Designing a minibinder against a bacterial CAAX protease

Target, a bacterial CAAX protease: MSFELDVSSYEKIEKLFISFKLKCDFKFRMIKGISVLHFGYLWGACKEAQKILEKNQKCEDLFELIMKIYSKRCKNHQANFLLLQCYENALRSTLAVKIANLYNKLDDDWFKSSEEVSNPALKNLLKKVKKRCQKIDEYNSTWQIFDDFCLIDLEEILIEHWSEFAYIFKDKKIYKNQVLPSFGTKEHLKTKLSQIRKARNETYHNKPTKIKFKKDLEILLLRLGYNLENAIDIGEIKEAIVLRFNYNSASE

Starting binder: MTQRAIDELEYLFDEAERQPPTSERARELLRRIGAIIARFAEPDDAQVIRERVAVVDEHPGSADLYDNAFDMLLALFRALKKASQ

The predicted pose of the binder on its target:
């Protein structure tokens, strides 16, 4: 018989529970699970179940315990995915609107003539946008330009033109009667944007990320004006939120 | 940034990580770290350092504000250290 990954993987999981009597259907159910579930989350669920059993907690059905843990980890991943998507959308829209409005044009055409821009800072900003969007001459709207940007392009525009955007991230802001943390320097924000992008790339590849990003992500969403309170109320993301602001809506 | 400052900051950051973020000792260490980094930072960044340390002192029960200021100082320290090498 040739190598069978599902059987080999089951043997590794079985070793985690060598001191526990497994039900007769555990092997069959687990091998089927290995074939259809994300193995990294499944392995983590197995390790957590092992620790629960080591604390002398009773378990009538180990497979069901593992699946309960697996489901919770998947729900947390889904919540992270949603928040990361909201973050990227908010950053994209904020930069698009703010940059277009800086030029005080009568139409959505600030990007069509660099020779008419007399302000050196705005002329330089337009040059940087054109460098990152080589198809800019094919576009007729700011939205088309910014839809073409990857997350890294948005970050680089923000950091390269820090003086234009710094107030969003570094100014003192009160949220729900509490001081909202800030990103006080260009280096501080750059470090956090890079960490979030790396975590986002892992999350979008369905990998559990070990990068600590959630607190900074929530702060950034709030500073960009995203209604995090409403998102918490609507979605199943409440348990994924790590900031401990008072999210009651009284007297807002 | 001088090597003496680098060595002192590495010690102070290590010590600060051992403290509860809401403790008086943690705030004392943060103030010391901020003072050293401000000597080498651009004037605008030095002013931000002073403001953020003051915010932490005004809200000593907030681990979030402390951690945020700590991370800002660490990011700036690493950038200054790299530039001096």
């Amino acid at each position: 018989m040739s190598f069978e990954l599902d059987v080999s993987s089951y043997e590794k999981i079985e070793k985690l529970f060598i001191s526990f009597k497994l039900k007769c259907d555990f092997k069959f159910r687990m091998i089927k699970g290995i074939s259809v579930l994300h193995f990294g989350y499944l392995w983590g669920a197995c390790k957590e179940a092992q620790k629960i059993l080591e604390k002398n907690q009773k378990c009538e059905d180990l497979f069901e315990l593992i699946m309960k843990i697996y489901s919770k980890r998947c729900k947390n991943h889904q919540a992270n995915f949603l928040l990361l998507q909201c973050y990227e959308n908010a950053l994209r829209s904020t930069l698009a609107v703010k940059i277009a409005n800086l030029y005080n044009k009568l139409d959505d055409d600030w990007f069509k003539s660099s020779e008419e821009v007399s302000n050196p800072a705005l002329k330089n900003l337009l040059k940087k946008v054109k460098k990152r969007c080589q198809k800019i001459d094919e576009y007729n709207s700011t939205w088309q330009i910014f839809d073409d940007f990857c997350l890294i392009d948005l970050e680089e525009i923000l950091i390269e033109h820090w003086s234009e955007f710094a107030y969003i991230f570094k100014d003192k802001k009160i949220y729900k009667n509490q001081v909202l943390p800030s990103f006080g320097t260009k280096e501080h924000l750059k470090t956090k944007l890079s960490q979030i992008r790396k975590a986002r790339n892992e999350t979008y590849h369905n990998k559990p990320t070990k990068i600590k990003f959630k607190k900074d992500l929530e702060i950034l969403l709030l500073r960009l004006g995203y209604n995090l309170e409403n998102a918490i109320d609507i979605g199943e993301i409440k348990e994924a939120i790590v900031l401990r602001f008072n999210y009651n809506s009284a007297s807002e | 940034m001088t090597q003496r400052a680098i060595d002192e900051l590495e010690y102070l950051f290590d010590e600060a990580e051992r403290q509860p973020p809401t403790s008086e000792r943690a705030r004392e260490l943060l103030r010391r770290i901020g003072a050293i980094i401000a000597r080498f930072a651009e004037p605008d960044d030095a002013q931000v350092i002073r403001e953020r340390v003051a915010v932490v002192d005004e809200h000593p029960g907030s681990a979030d504000l402390y951690d945020n200021a700590f991370d800002m100082l660490l990011a700036l320290f690493r950038a200054l250290k790299k530039a001096s090498q």

The structures and effects on binding described here came from a structure prediction model, so they are informed estimates and were not measured.

Candidate 1. On this prediction, Leu65→Trp + Ala75→Arg would make binding much weaker. The model could no longer place the binder reliably, so the new contacts were unknown. Both positions lay on the binder's fourth helix, where Leu65 had rested against target Val179 and Pro181, and Ala75 had only grazed target Glu187, His188 and Thr191. Both replacements were much larger, so crowding was a plausible cause, though neither could be singled out. The starting design remained the incumbent, the best design so far.

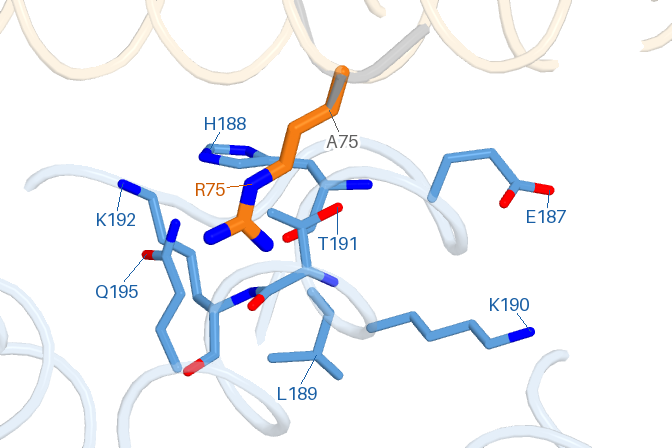
Ala75→Arg, overlaid on the earlier pose near target Glu187, His188 and Thr191, with the old side chain gray, the new one orange and target residues blue. Only one of the repeated predictions is pictured each time, with dashes for its possible hydrogen bonds; only those that persist from model to model count as bonds in the text.

Candidate 2. Predicted binding, given Asp64→Gln + Ala75→Leu, stayed about level. Asp64, on the fourth helix, had formed a salt bridge with target Lys215. The neutral Gln64 instead lay against target Phe245 and Asn246 and hydrogen-bonded to the backbone of the latter. Leu75 reached target His188 and Thr191 more fully than alanine had. Elsewhere, binder Arg52 gained packing with target Ser182, while binder Asp71 lost its packing with target Lys192. Gains and losses appeared to cancel, and neither change was kept.

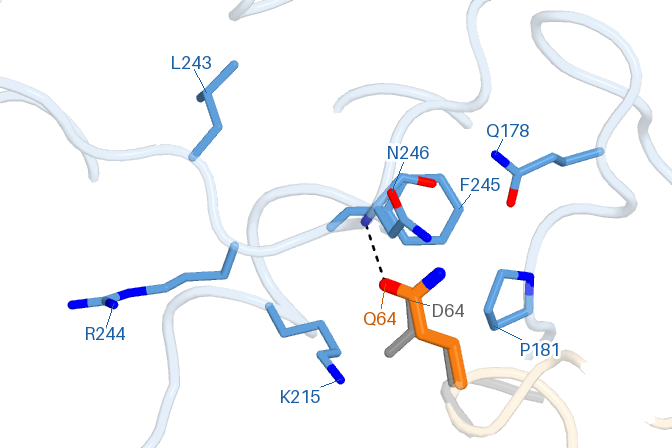
Asp64→Gln, with target Lys215, Phe245 and Asn246.

Candidate 3. With Glu17→Arg + Val48→Tyr, the binder's affinity was expected to rise greatly. Val48, on the third helix, had touched only target Gly184. Tyr48 spread across target Lys170, Gly184 and Thr185 and hydrogen-bonded to Ser182 and the backbone of Gly184. Tyrosine suits such a loop, since its ring can lie over the exposed backbone at a glycine while its hydroxyl finds polar partners. Binder Val55 and Asp64 also settled against target Val179 and Phe245, respectively, although binder Asp45 left target Thr185 and binder Asp67 lost its salt bridge to target Lys215. Position 17, on the first helix, made no lasting contact in either form, so the tyrosine was the likelier cause, though it was not tested alone. This candidate became the incumbent.

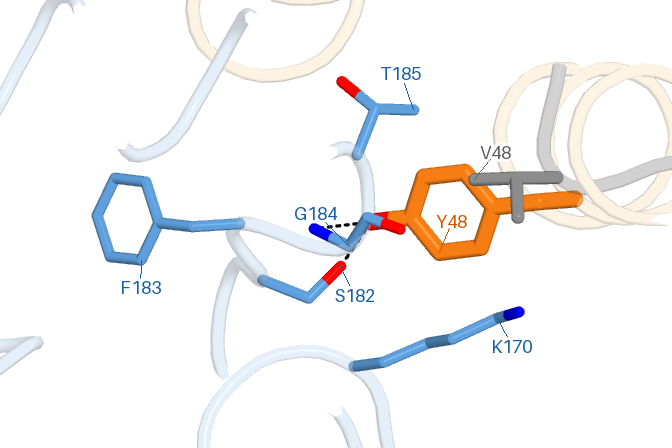
Val48→Tyr, with target Lys170, Ser182, Gly184 and Thr185.

Candidate 4. Modelled binding after Arg52→Leu + Pro60→Asn was on par with that of the incumbent. Arg52, on the third helix, had hydrogen-bonded to target Ser182, which the nonpolar leucine merely brushed. Position 60, in a binder loop, stayed clear of the target. Binder Val55 and Asp64 lost their packing with target Val179 and Phe245. The level outcome suggested that the arginine's hydrogen bond was dispensable, as can happen when water competes for an exposed polar group. The incumbent was retained.

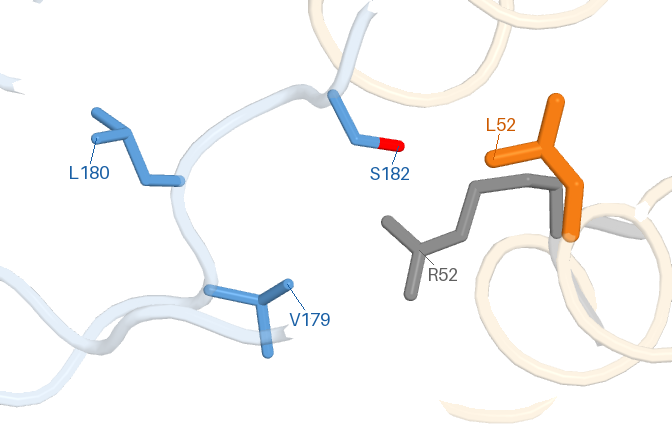
Arg52→Leu, with target Val179, Leu180 and Ser182.

Candidate 5. Against the target, the Arg52→Ile + Leu76→Arg variant was predicted to perform far worse than the incumbent. It yielded no trustworthy model of the complex. Leu76, on the fourth helix, had packed against target Glu187, and an arginine might have been expected to pair with that acid. However, it also put a long, charged side chain where a hydrophobic one had fitted. Since position 52 had just tolerated losing its hydrogen bond to target Ser182, Arg76 was the stronger suspect. The candidate was discarded.

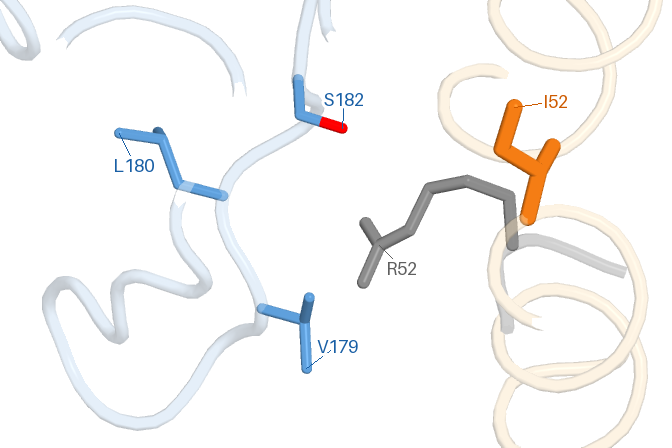
Arg52→Ile, overlaid on the earlier pose beside target Val179, Leu180 and Ser182.

Candidate 6. According to the prediction, Phe40→Tyr + His59→Asn would make binding stronger. Position 40, on the second helix, had no persistent contact with the target before or after. His59, in the loop between the third and fourth helices, had leaned on target Val179, which the smaller asparagine scarcely reached. The contacts therefore did not explain the gain. Both changes were carried forward in the new incumbent.

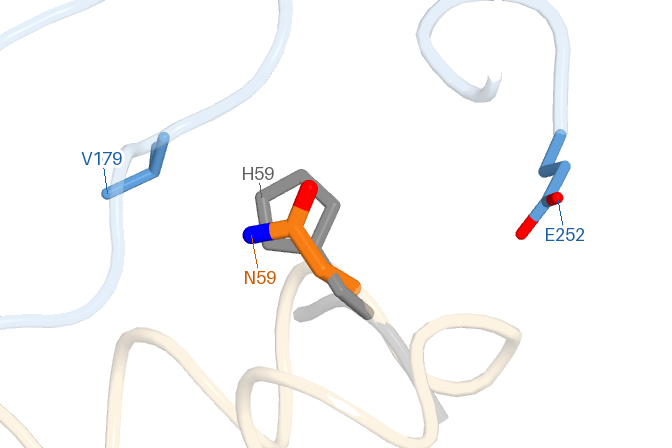
His59→Asn, with target Val179 and Glu252.

Candidate 7. Computed binding, given Tyr48→Phe + Met72→Gln, dropped sharply. The binder's placement became uncertain. Phenylalanine kept the ring of Tyr48 but lacked the hydroxyl available for hydrogen bonding to the target loop at Ser182 and Gly184. Met72, on the fourth helix, had lain against target Thr185 and His188, and glutamine replaced its nonpolar end with an amide that is costly to bury. Either loss could have been responsible, and both changes were dropped.

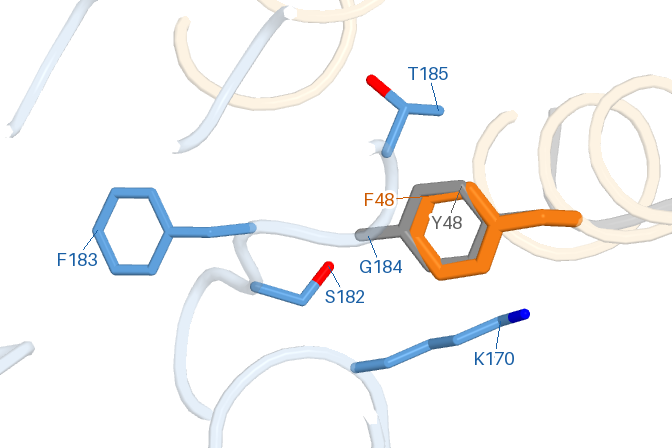
Tyr48→Phe, with target Lys170, Ser182, Gly184 and Thr185.

Candidate 8. With Glu42→Asp + Leu76→Val, affinity was expected to hold steady. Position 42, in a binder loop, kept away from the target with either acid. The shorter Val76 packed against target Thr185, whereas leucine had met Glu187. Nearby, target His188 gained contact with binder Ala75 and lost it with binder Asp71. Position 76 thus seemed to accept a smaller hydrophobic residue, with contacts shifting at little net cost. The incumbent stood.

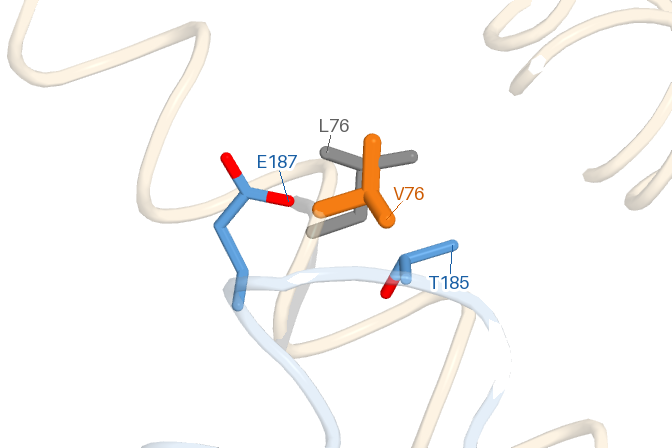
Leu76→Val, with target Thr185 and Glu187.

Candidate 9. Predicted binding after Tyr48→Ala + Asp64→Leu was much worse than that of the incumbent. Ala48 only skimmed target Gly184 and Thr185, without the tyrosine's hydrogen bonds or its reach to Lys170. Leu64 met target Pro181 and Leu243 but gave up Phe245 and the salt bridge to Lys215. Binder Met72 gained contact with target Gly184, while binder Asp71 and Leu76 slipped from target His188 and Glu187. Because candidate 2 had lost the same salt bridge without net harm, removal of the tyrosine was probably the larger problem, although leucine at 64 may have contributed. Neither change was kept.

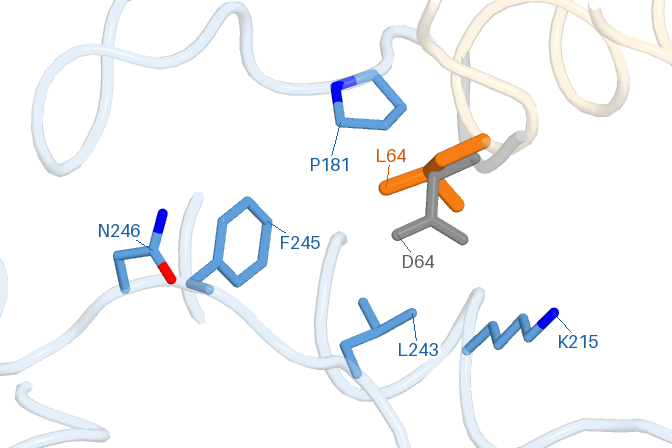
Asp64→Leu, with target Pro181, Lys215, Leu243 and Phe245.

Candidate 10. In the model, the Asn59→Asp + Met72→His variant performed far worse against the target than the incumbent. No dependable binding geometry emerged. Asp59 added a negative charge where asparagine had lightly touched the hydrophobic target Val179. His72 put a rigid, polar ring where the flexible methionine had fitted against target Thr185 and His188. Together with candidate 7, this suggested that position 72 preferred a nonpolar side chain, though each test included another change. The incumbent was unchanged.

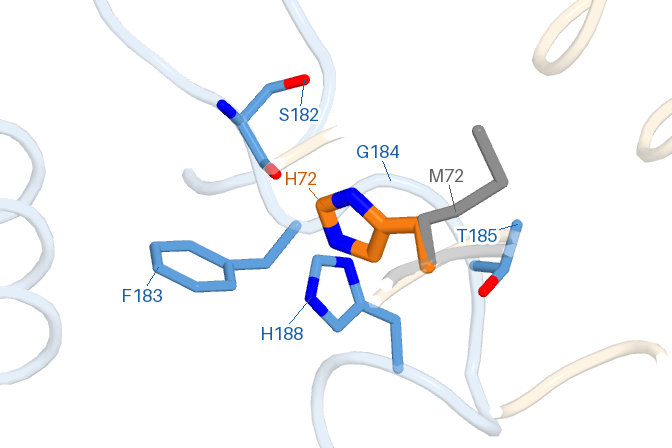
Met72→His, overlaid on the earlier pose near target Gly184, Thr185 and His188.

Candidate 11. On this prediction, Asn68→Val + Asp71→Glu would weaken binding greatly. The model did not settle on a convincing complex. Asn68, on the fourth helix, had packed against target Pro181 and hydrogen-bonded to the backbone of Ser182, a bond that a valine side chain cannot make. Asp71 had touched target His188 and Lys192 and formed a salt bridge with the lysine. Glutamate preserved the charge but lengthened its reach. The missing hydrogen bond, the altered spacing or both may have mattered, and the pair was rejected.

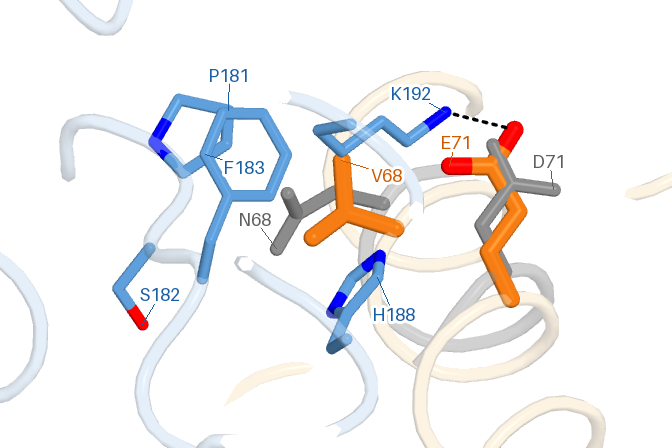
Asn68→Val + Asp71→Glu, with target Pro181, Ser182, His188 and Lys192.

Candidate 12. Modelled binding, given Leu65→Ile + Asn68→Gln, fell steeply. Although both changes were conservative, the binder could not be positioned with confidence. Isoleucine branches closer to the backbone than leucine and may have fitted target Val179 and Pro181 less well. Glutamine kept the amide of Asn68 but would have held it farther out, perhaps out of register with the backbone of target Ser182. With candidates 1 and 11, this hinted that the patch around target Pro181 demanded an exact shape. Both original residues stayed.

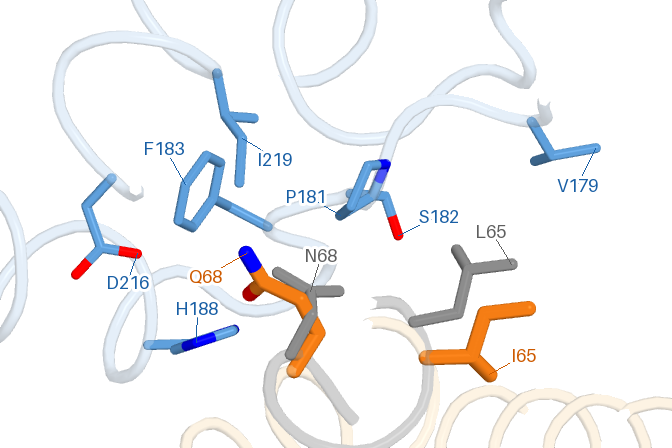
Leu65→Ile + Asn68→Gln, with target Val179, Pro181 and Ser182.

Candidate 13. With Asp71→Gln + Ala75→Asp, affinity was predicted to fall by a wide margin. Gln71 still touched target His188 but lost both the packing and the salt bridge with Lys192. Asp75 kept the alanine's contact with target Glu187, added His188 and Thr191, and hydrogen-bonded to the threonine. These additions evidently did not compensate, probably because a favorable charge pair had been removed and an acid placed beside the acidic Glu187. The incumbent was retained.

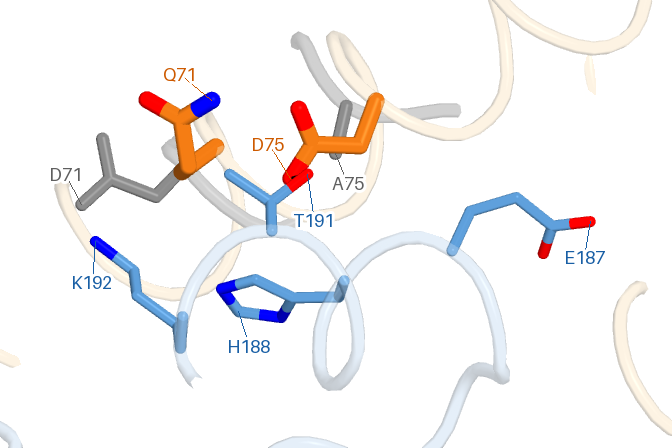
Asp71→Gln + Ala75→Asp, with target Glu187, His188, Thr191 and Lys192.

Candidate 14. Computed binding after Asp44→Glu + Val55→Ala was far worse than that of the incumbent. Both positions lay on the third helix. Asp44 had hardly reached target Lys170, and the longer glutamate formed a salt bridge with it. Ala55, however, was too short to maintain the valine's contact with target Val179. A surface salt bridge may have been poor payment for hydrophobic packing. Yet that contact had also lapsed in candidate 4 without penalty, so the contacts did not fully explain the size of the drop. Neither change was adopted.

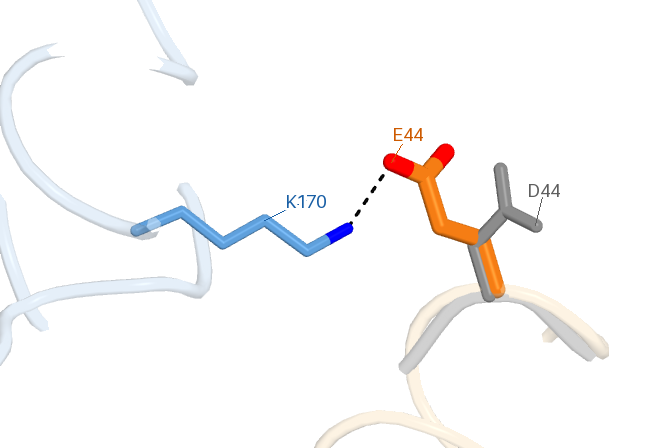
Asp44→Glu, with target Lys170.

Candidate 15. The Gln47→Glu + Arg52→Gln variant was predicted to perform about as well against the target as the incumbent. Position 47, on the third helix, made no sustained contact either way. In the incumbent, Arg52 hydrogen-bonded to target Ser182 and the backbone of Leu180, and glutamine kept only the bond to Ser182. Binder Tyr48 gained a hydrogen bond to the backbone of that serine, while binder Val55 lost contact with target Val179. Position 52 again seemed not to need its positive charge. The incumbent stood.

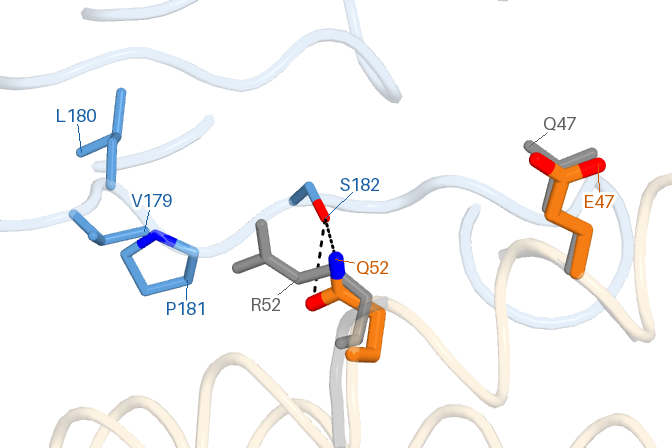
Gln47→Glu + Arg52→Gln, with target Val179, Leu180 and Ser182.

Candidate 16. By the model's estimate, Arg52→Ile + Leu76→Val would make binding stronger. Ile52 gave up the hydrogen bonds to target Leu180 and Ser182 and only just touched the serine. As in candidate 8, Val76 moved from target Glu187 to Thr185, and binder Ala75 replaced Asp71 against target His188. That earlier candidate had been level, so isoleucine or the combination may have supplied the gain, but the contacts did not show how. The result also strengthened the case that Arg76 had been the liability in candidate 5. Both changes were kept.

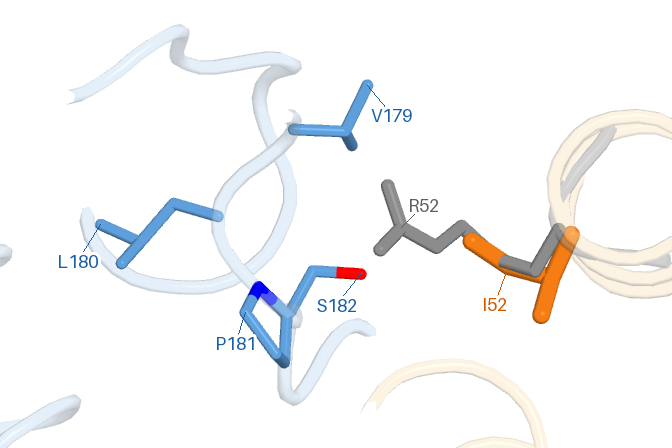
Arg52→Ile, with target Val179, Leu180, Pro181 and Ser182.

Candidate 16 was the best design overall, with a confidently modelled interface and predicted binding far stronger than that of the starting binder. It carried Glu17→Arg + Phe40→Tyr + Val48→Tyr + Arg52→Ile + His59→Asn + Leu76→Val.

Final binder: MTQRAIDELEYLFDEARRQPPTSERARELLRRIGAIIARYAEPDDAQYIREIVAVVDENPGSADLYDNAFDMLLAVFRALKKASQ

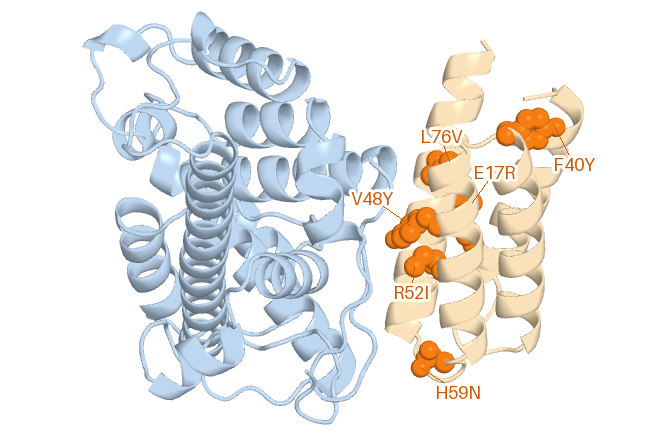
The final complex, with the target pale blue, the binder pale orange and the side chains that differ from the start as orange spheres.

The predictions favored a binder whose third and fourth helices fitted closely against the target loop from Val179 to Thr185 and the helix after it. Since changes came in pairs, the preferences at single positions remained inferences. The best supported was tyrosine at binder position 48, with its ring over target Gly184 and Thr185 and its hydroxyl free to bond to the loop. Binder Val55 and Leu65 supplied hydrophobic cover for target Val179, with Leu65 also meeting Pro181. Binder Asn68 offered a short amide to the backbone of target Ser182, Met72 a flexible nonpolar chain to Thr185 and His188, and Asp71 a short acid to Lys192. Binder Asp64 paired with target Lys215, though glutamine appeared tolerable there. Small nonpolar residues suited binder positions 75, 76 and 79, facing target Thr185, Glu187 and His188, with room for leucine at 75 or 76. Position 52 needed no charge, and the best design had isoleucine there.

The predictions disfavored candidates that stripped the hydroxyl or ring from binder position 48, shortened Val55, reshaped Leu65 or Asn68, made position 72 polar, neutralized or lengthened Asp71, or put a charge at 75 or 76. They favored preserving this close fit over adding a hydrogen bond or salt bridge at its expense.